# Side-chain requirements of a minibinder against a halobacterial acyl-CoA thioesterase

## The starting design and its pose

The starting design is a 68-residue helical minibinder that lays its second and third helices against an acyl-CoA thioesterase from Halobacteria. All structures and outcomes described here are computed predictions, and none has been tested by experiment.

Starting design: DLIEELEELADDLDGFEALEEYGEDLRDAVEAIRRFEEEGDESVRDYLERIARRALEVFRQEYEEARQ

Target: MPTVLDTYIENRFRVQPNHANNNGTLHGGHLMKWLDEIGAMSAMRFAGETCVTARVNELDFERPIGIGDTALVEAYVYDAGRTSVHVALRAWREEPRSGETEKTTESSFTFVAIDEENRSTPVPELTVETDEGEQLRRRALKS

The predicted pose of the binder on its target:
Amino acid sequence: MPTVLDTYIENRFRVQPNHANNNGTLHGGHLMKWLDEIGAMSAMRFAGETCVTARVNELDFERPIGIGDTALVEAYVYDAGRTSVHVALRAWREEPRSGETEKTTESSFTFVAIDEENRSTPVPELTVETDEGEQLRRRALKS
Amino acid sequence: DLIEELEELADDLDGFEALEEYGEDLRDAVEAIRRFEEEGDESVRDYLERIARRALEVFRQEYEEARQ
Repeated sequence: MPTVLDTYIENRFRVQPNHANNNGTLHGGHLMKWLDEIGAMSAMRFAGETCVTARVNELDFERPIGIGDTALVEAYVYDAGRTSVHVALRAWREEPRSGETEKTTESSFTFVAIDEENRSTPVPELTVETDEGEQLRRRALKS
Repeated sequence: DLIEELEELADDLDGFEALEEYGEDLRDAVEAIRRFEEEGDESVRDYLERIARRALEVFRQEYEEARQ
């Protein structure tokens, strides 16, 4: 059975001028795309199936990420239904020289696993085997 | 109109107990699209609409199979 930590994925994206608005900050839609991509990877790792996004919960862009900064995106599965996969998502602004981070975005997406005919399909049960996994799960569930 | 399609399918999905969760997902998708449209964030709104169109396609198939 997949564990919370088995589904944990983080990735880094350098914010470049073509990602940014006229104010020099990362477009919300571009960050949204990165959240969705990394979230889908986490969901697919859990489900073993292609996943589509069905719902975006409580998306807040709390702080901007500027050109020259790194967007650090984190995803992990914190809950699952019969065909649904619930993914916690967070983004940070990371200063590239020091590596210091400041959280900028928190959300959760619901994905649905689908088969080759684009039909919903069952997913495995989620398990939690470590204190670290449990802390992550509890953090996501409190939202 | 995408919002109309989403709301209509959500109502149709409610007719089947096993599919009510998908109906709730579509209604939440509408709420998110409207929020970011009202806030003027076109890039996020556009991406949310793309997500919703894919979900609509999948859940419509679920509905059609259930009513047969």

Helix 3 runs from a target helix (Gly28 to Asp36), across a central strand (Val52 to Val56), to the loop bearing the target's Arg119 and Ser120. Helix 2 lies alongside, forming salt bridges with the target's Arg55 and Asp60 and hydrogen bonds with its Thr83 and Ser84. Each step applies one or more swaps to the reference, meaning the best design so far, and is judged against it. Swaps always refer to the binder and are carried forward only when they improve on the reference.

## The helix 3 face

The first step, S43D, is a probable impairment, and a large one. The binder's Ser43 hydrogen-bonds to the backbone of the target's Gly29, whereas aspartate bonds to the target's His27 instead. The small hydroxyl seems to suit this close approach to the backbone, and the starting design remains the reference.

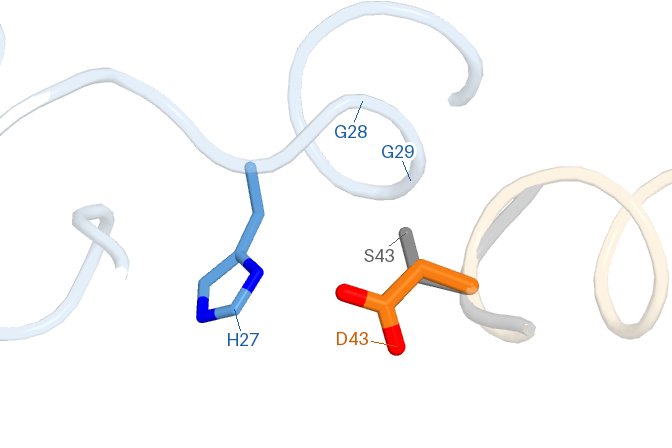
S43D is shown with the old side chain in gray, the new one in orange and the target's His27, Gly28 and Gly29 in blue. Dashes in these pictures mark polar contacts in a single prediction; the text goes by what most predictions agree on, which may be fewer bonds.

With E62Y, predicted binding goes down sharply. The binder's Glu62 hydrogen-bonds to both the backbone and the side chain of the target's Ser120, while the tyrosine variant cannot be placed reliably. A bulky ring with a single hydroxyl probably cannot reproduce the carboxylate's hold on this loop.

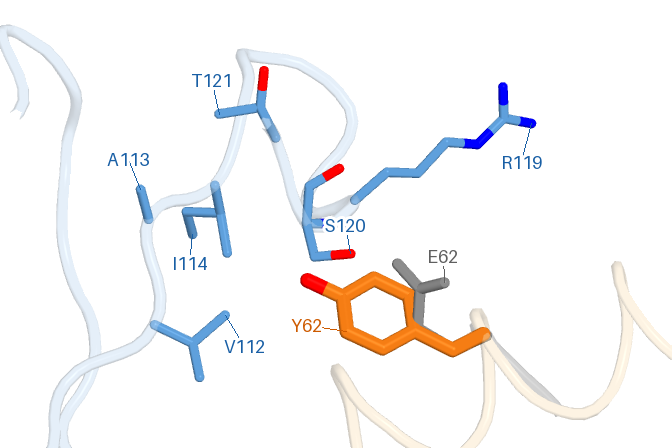
E62Y is laid onto the earlier design's pose, near the target's Val112, Ile114, Arg119 and Ser120.

Swapping in R54M/V58D is expected to leave a much weaker binder. In the reference, the binder's Arg54 rests against the target's Val52 and its Val58 against the target's Ile114; the variant has no dependable pose. A carboxylate facing a nonpolar patch is a plausible cause, but its effect cannot be separated from the loss of the arginine.

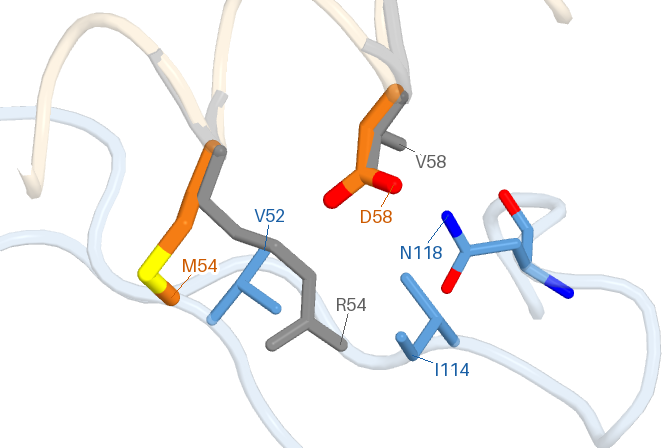
R54M/V58D is laid onto the earlier design's pose, beside the target's Val52, Ile114 and Asn118.

L48V is likely a severe impairment. The binder's Leu48 reaches the target's Met32 and Val56, and with valine the docking becomes uncertain. Valine is also hydrophobic, but it is shorter and less favorable in a helix, so reach and shape may matter here.

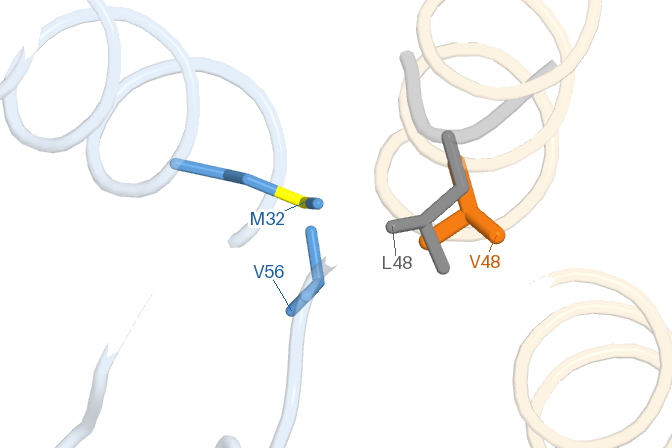
L48V is shown with the target's Met32 and Val56.

Modelled binding falls steeply with Y47A/L48M. The binder's Tyr47 lies across the target's Met32, Lys33 and Asp36 and hydrogen-bonds to the last, whereas alanine retains only Met32. Methionine at binder position 48 keeps the leucine's partners. Elsewhere, the binder's Ile51 gains the target's Asp36, its Val58 moves from the target's Ile114 to Val52, and its Phe36 leaves the target's Phe61. The contacts suggest the missing ring is costly, although neither swap is tested alone.

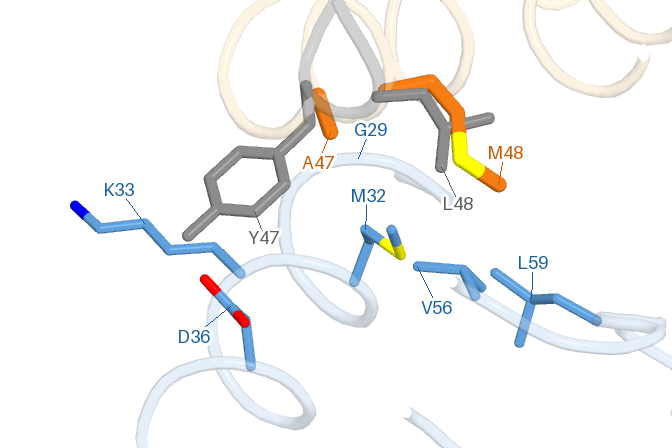
Y47A/L48M is shown with the target's Met32, Lys33, Asp36 and Val56.

E65Q should leave an about equally good binder. The binder's Glu65 lies against the target's Arg119 and forms a salt bridge with it; glutamine preserves the packing without the charge. This peripheral ion pair apparently adds little, and the swap is not kept.

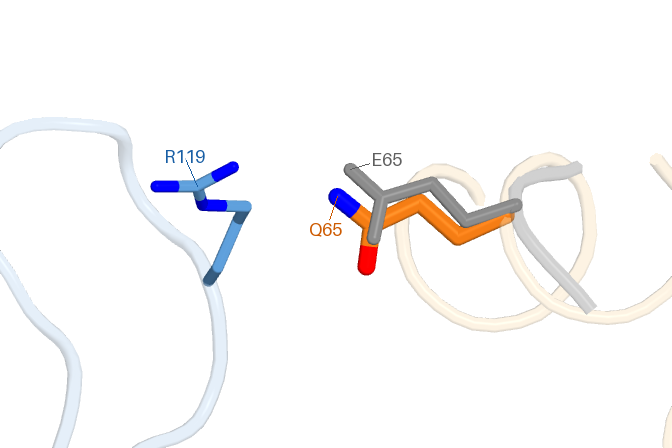
E65Q is shown beside the target's Arg119.

## The rim of the interface

R35F is a probable impairment. The binder's Arg35 hydrogen-bonds to the backbone of the target's Leu59 and pairs with its Asp60, while phenylalanine finds no lasting contact. This acidic loop appears to call for a positively charged hydrogen-bond donor.

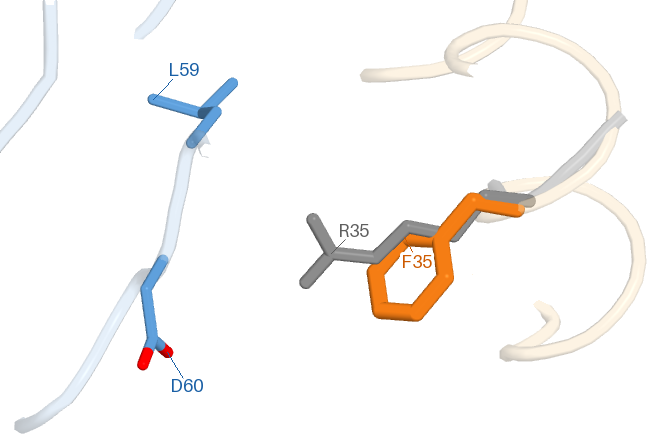
R35F is shown with the target's Leu59 and Asp60.

With S43N, computed binding drops a long way. Like aspartate, asparagine trades the bond to the target's Gly29 backbone for one to its His27. Because asparagine is neutral, negative charge alone cannot account for both results, and the lost backbone bond is the likelier common cause.

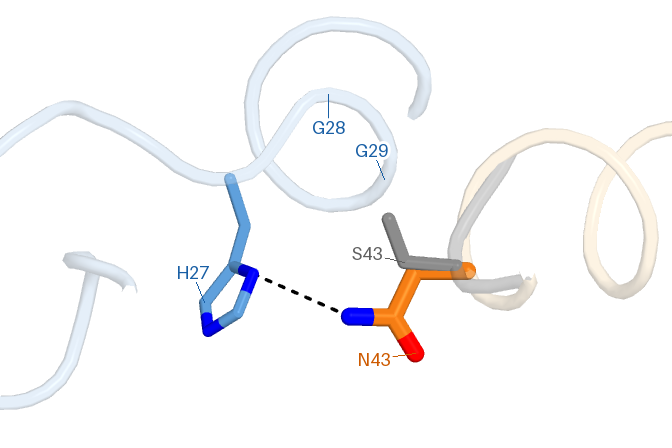
S43N is shown with the target's His27, Gly28 and Gly29.

Swapping in A32Q is predicted to give a stronger binder, and this variant becomes the reference. The binder's Ala32 has no consistent contact with the target, and the longer glutamine only grazes the target's Val56. So slight a contact does not by itself explain the gain.

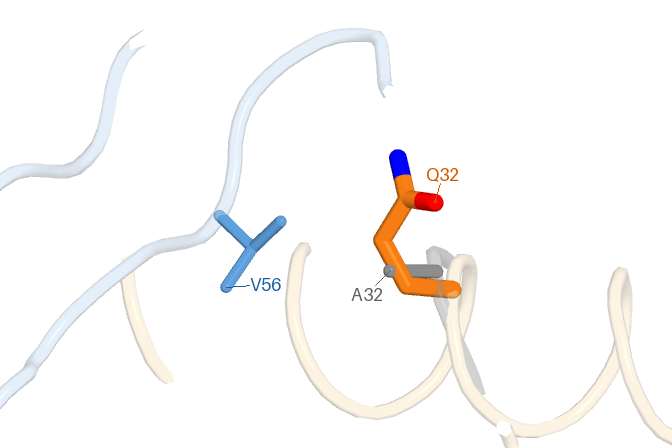
A32Q is shown beside the target's Val56.

E21L/Q61D, made on this new reference, is a likely impairment. The binder's Glu21 now only brushes the target's Ser84, and leucine loses even that. Its Gln61 hydrogen-bonds to the backbone of the target's Glu117, whereas aspartate holds no steady contact. Either an unpartnered leucine or an added negative charge near the target's glutamate could be responsible.

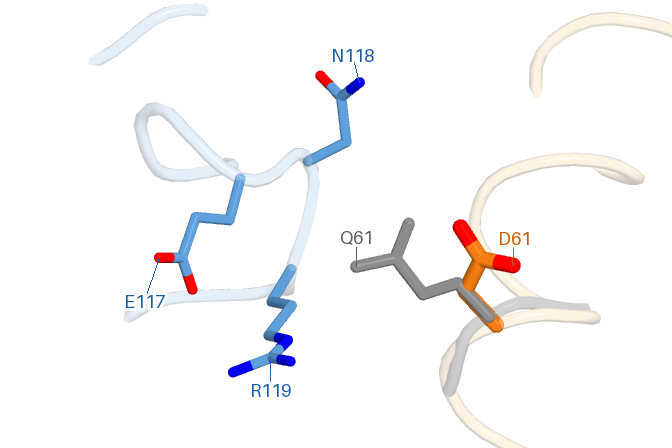
Q61D is shown with the target's Glu117, Asn118 and Arg119.

## The central strand and its surroundings

Predicted binding goes far down with D25E/I51L. The binder's Asp25 sits against the target's Ala54 and Arg55, forming a salt bridge with the latter, and its Ile51 rests on the target's Thr53. The variant yields no trustworthy pose. Both swaps preserve chemical class, which suggests that at least one of these positions is sensitive to length or branching.

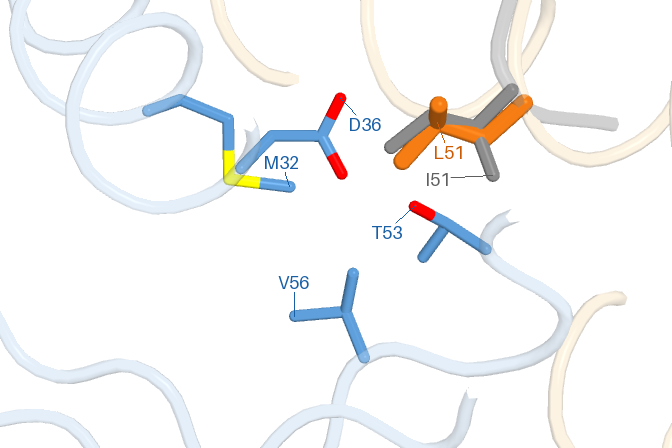
I51L is shown with the target's Met32, Asp36, Thr53 and Val56.

D28A/Q61N is expected to make the binder stronger, and both swaps join A32Q in the reference. Alanine at binder position 28 still lies against the target's Arg55 but gives up the aspartate's salt bridge, and asparagine at position 61 loses the bond to the target's Glu117 backbone. Meanwhile, the binder's Glu21 recovers its hydrogen bond to the target's Ser84. The two lost interactions appear dispensable, but the contacts do not show which swap brings the benefit.

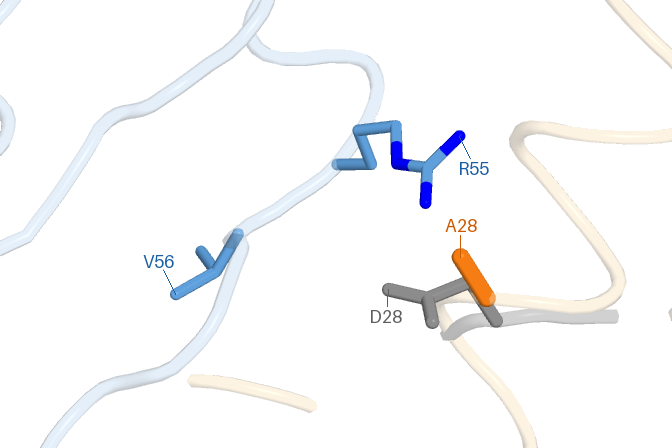
D28A is shown with the target's Arg55 and Val56.

V58E is a probable impairment of large size. In the current reference the binder's Val58 leans on the target's Val52, and with glutamate no convincing complex emerges. Taken with the earlier variant containing V58D, this suggests that the nonpolar patch tolerates an acid poorly.

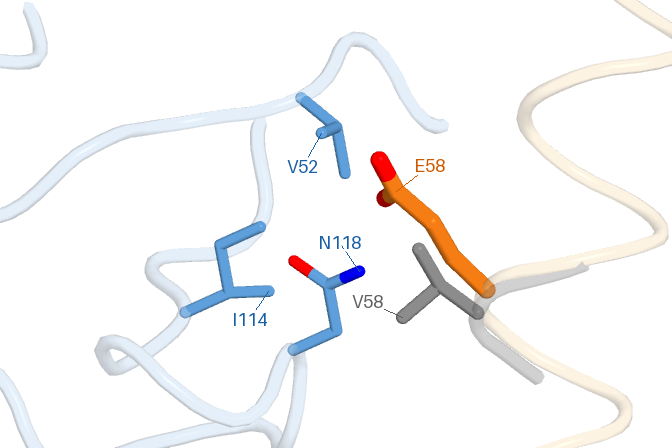
V58E is laid onto the earlier design's pose, beside the target's Val52, Ile114 and Asn118.

With S43Y, modelled binding goes down. Tyrosine lies against the target's His27 and gives up the bond to its Gly29, while the binder's Leu48 and Val58 lose the target's Met32 and Val52, respectively. The large ring may shift helix 3. Aspartate, asparagine and tyrosine all forfeit the same backbone bond, which supports its importance.

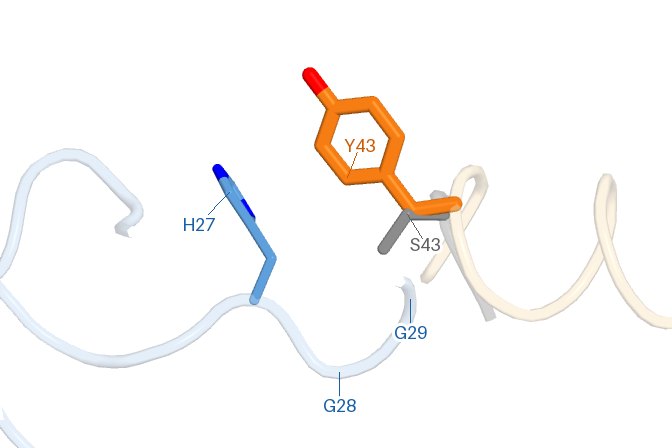
S43Y is shown with the target's His27, Gly28 and Gly29.

Swapping in E21Q/D25Q is predicted to leave a far weaker binder. At binder position 21, the hydrogen bond to the target's Ser84 fades to a marginal contact. At position 25, glutamine loses the salt bridge to the target's Arg55 and merely skims its Ala54, Thr110 and Val112. With the binder's Asp28 already gone, this removes the remaining ion pair to that arginine, a plausible cause that the paired swaps cannot establish.

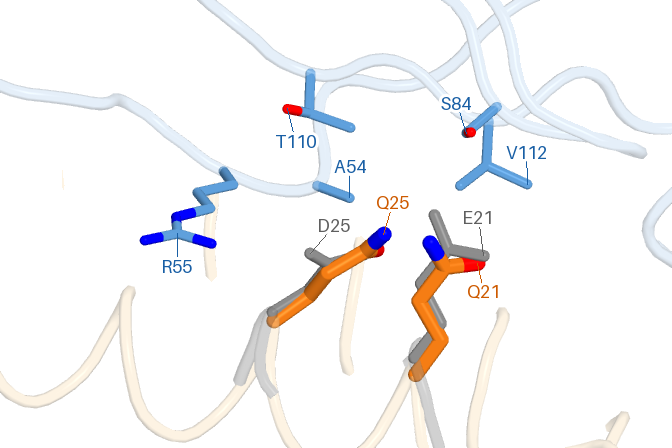
E21Q/D25Q is shown with the target's Ala54, Arg55, Ser84, Thr110 and Val112.

I51R is likely a major impairment. The binder's Ile51 covers the target's Thr53 in the middle of the interface, and the arginine variant has no well-defined placement. A long, charged side chain is probably hard both to fit and to desolvate there.

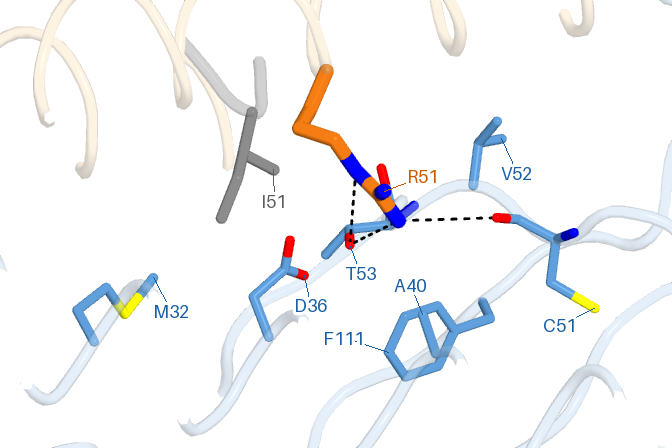
I51R is shown among the target's Met32, Asp36, Val52, Thr53 and Phe111.

With A29L, predicted binding goes up, and the swap is carried forward. The binder's Ala29 makes no sustained contact, whereas leucine spans the target's Ala54, Arg55 and Val56. The binder's Gln32 also settles onto that valine and its Arg54 gains a hydrogen bond to the target's Asn118, although its Leu48 loses the target's Met32. Leucine appears to fill space over the strand that alanine leaves empty.

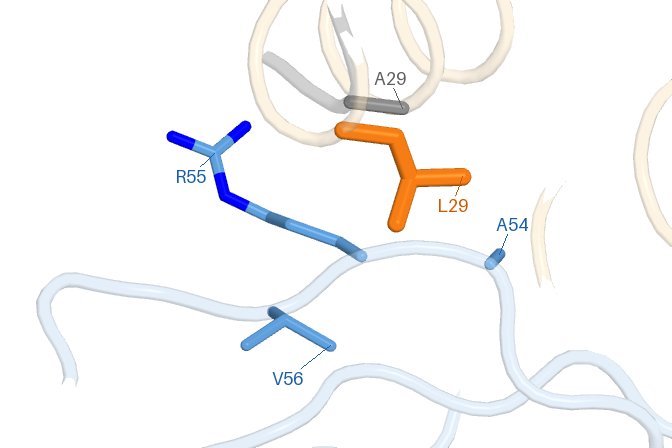
A29L is shown with the target's Ala54, Arg55 and Val56.

R35K is expected to leave an about equally good binder, so the reference keeps arginine. Lysine preserves the bond to the target's Leu59 backbone and the salt bridge to its Asp60, and adds a bridge to its Glu58. The binder's Gln32 gains hydrogen bonds to the target's Glu58 and Leu59 backbone, but the binder's Glu31 comes close to that same glutamate. Repulsion between the two acids may offset the additions.

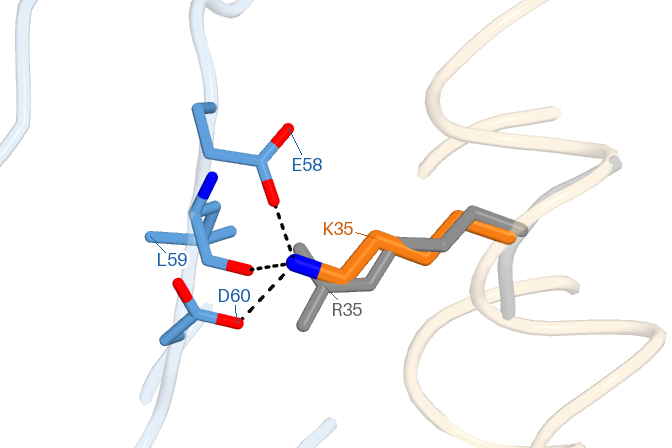
R35K is shown with the target's Glu58, Leu59 and Asp60.

## The resulting complex

The best design overall carries D28A/A29L/A32Q/Q61N. It is predicted to bind far better than the starting design, and its interface is modelled with confidence.

Final design: DLIEELEELADDLDGFEALEEYGEDLRALVEQIRRFEEEGDESVRDYLERIARRALEVFRNEYEEARQ

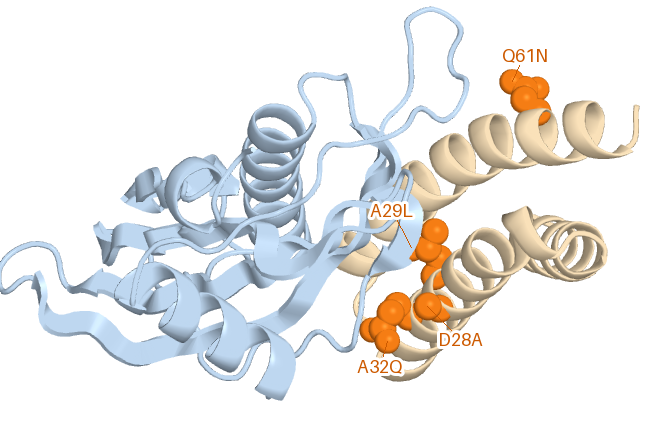
The whole final complex is shown with the target in pale blue, the binder in pale orange and the side chains that differ from the start as orange spheres.

## What the target asks of a binder

The predictions favor closely fitted nonpolar side chains over the target's central strand. The binder supplies them through Leu29, Leu48, Ile51 and Val58, with Tyr47 covering the adjoining target helix. The two gains traceable to single swaps both lengthen an alanine on helix 2 toward this strand, giving leucine at position 29 and glutamine at position 32. The binder's Tyr22, Phe36, Val44 and Phe59 also contact the target, but their preferences are untested.

Around this core, the predictions favor a few specific polar groups on the binder: serine at 43 for the target's Gly29 backbone, glutamate at 62 for its Ser120, and arginine or lysine at 35 for its Leu59 and Asp60. The binder's Asp25 and Glu21, facing the target's Arg55 and Ser84, also seem worth keeping, although that evidence, like the evidence for Tyr47, comes only from paired swaps. The salt bridges from binder positions 28 and 65 and the hydrogen bond from position 61 appear optional.

The changes to avoid in the binder, on these predictions, are a larger residue at 43, an aromatic ring at 35 or 62, valine at 48, arginine at 51 and an acid at 58. Even a chemically conservative swap can be costly where a side chain's length and shape already match the target.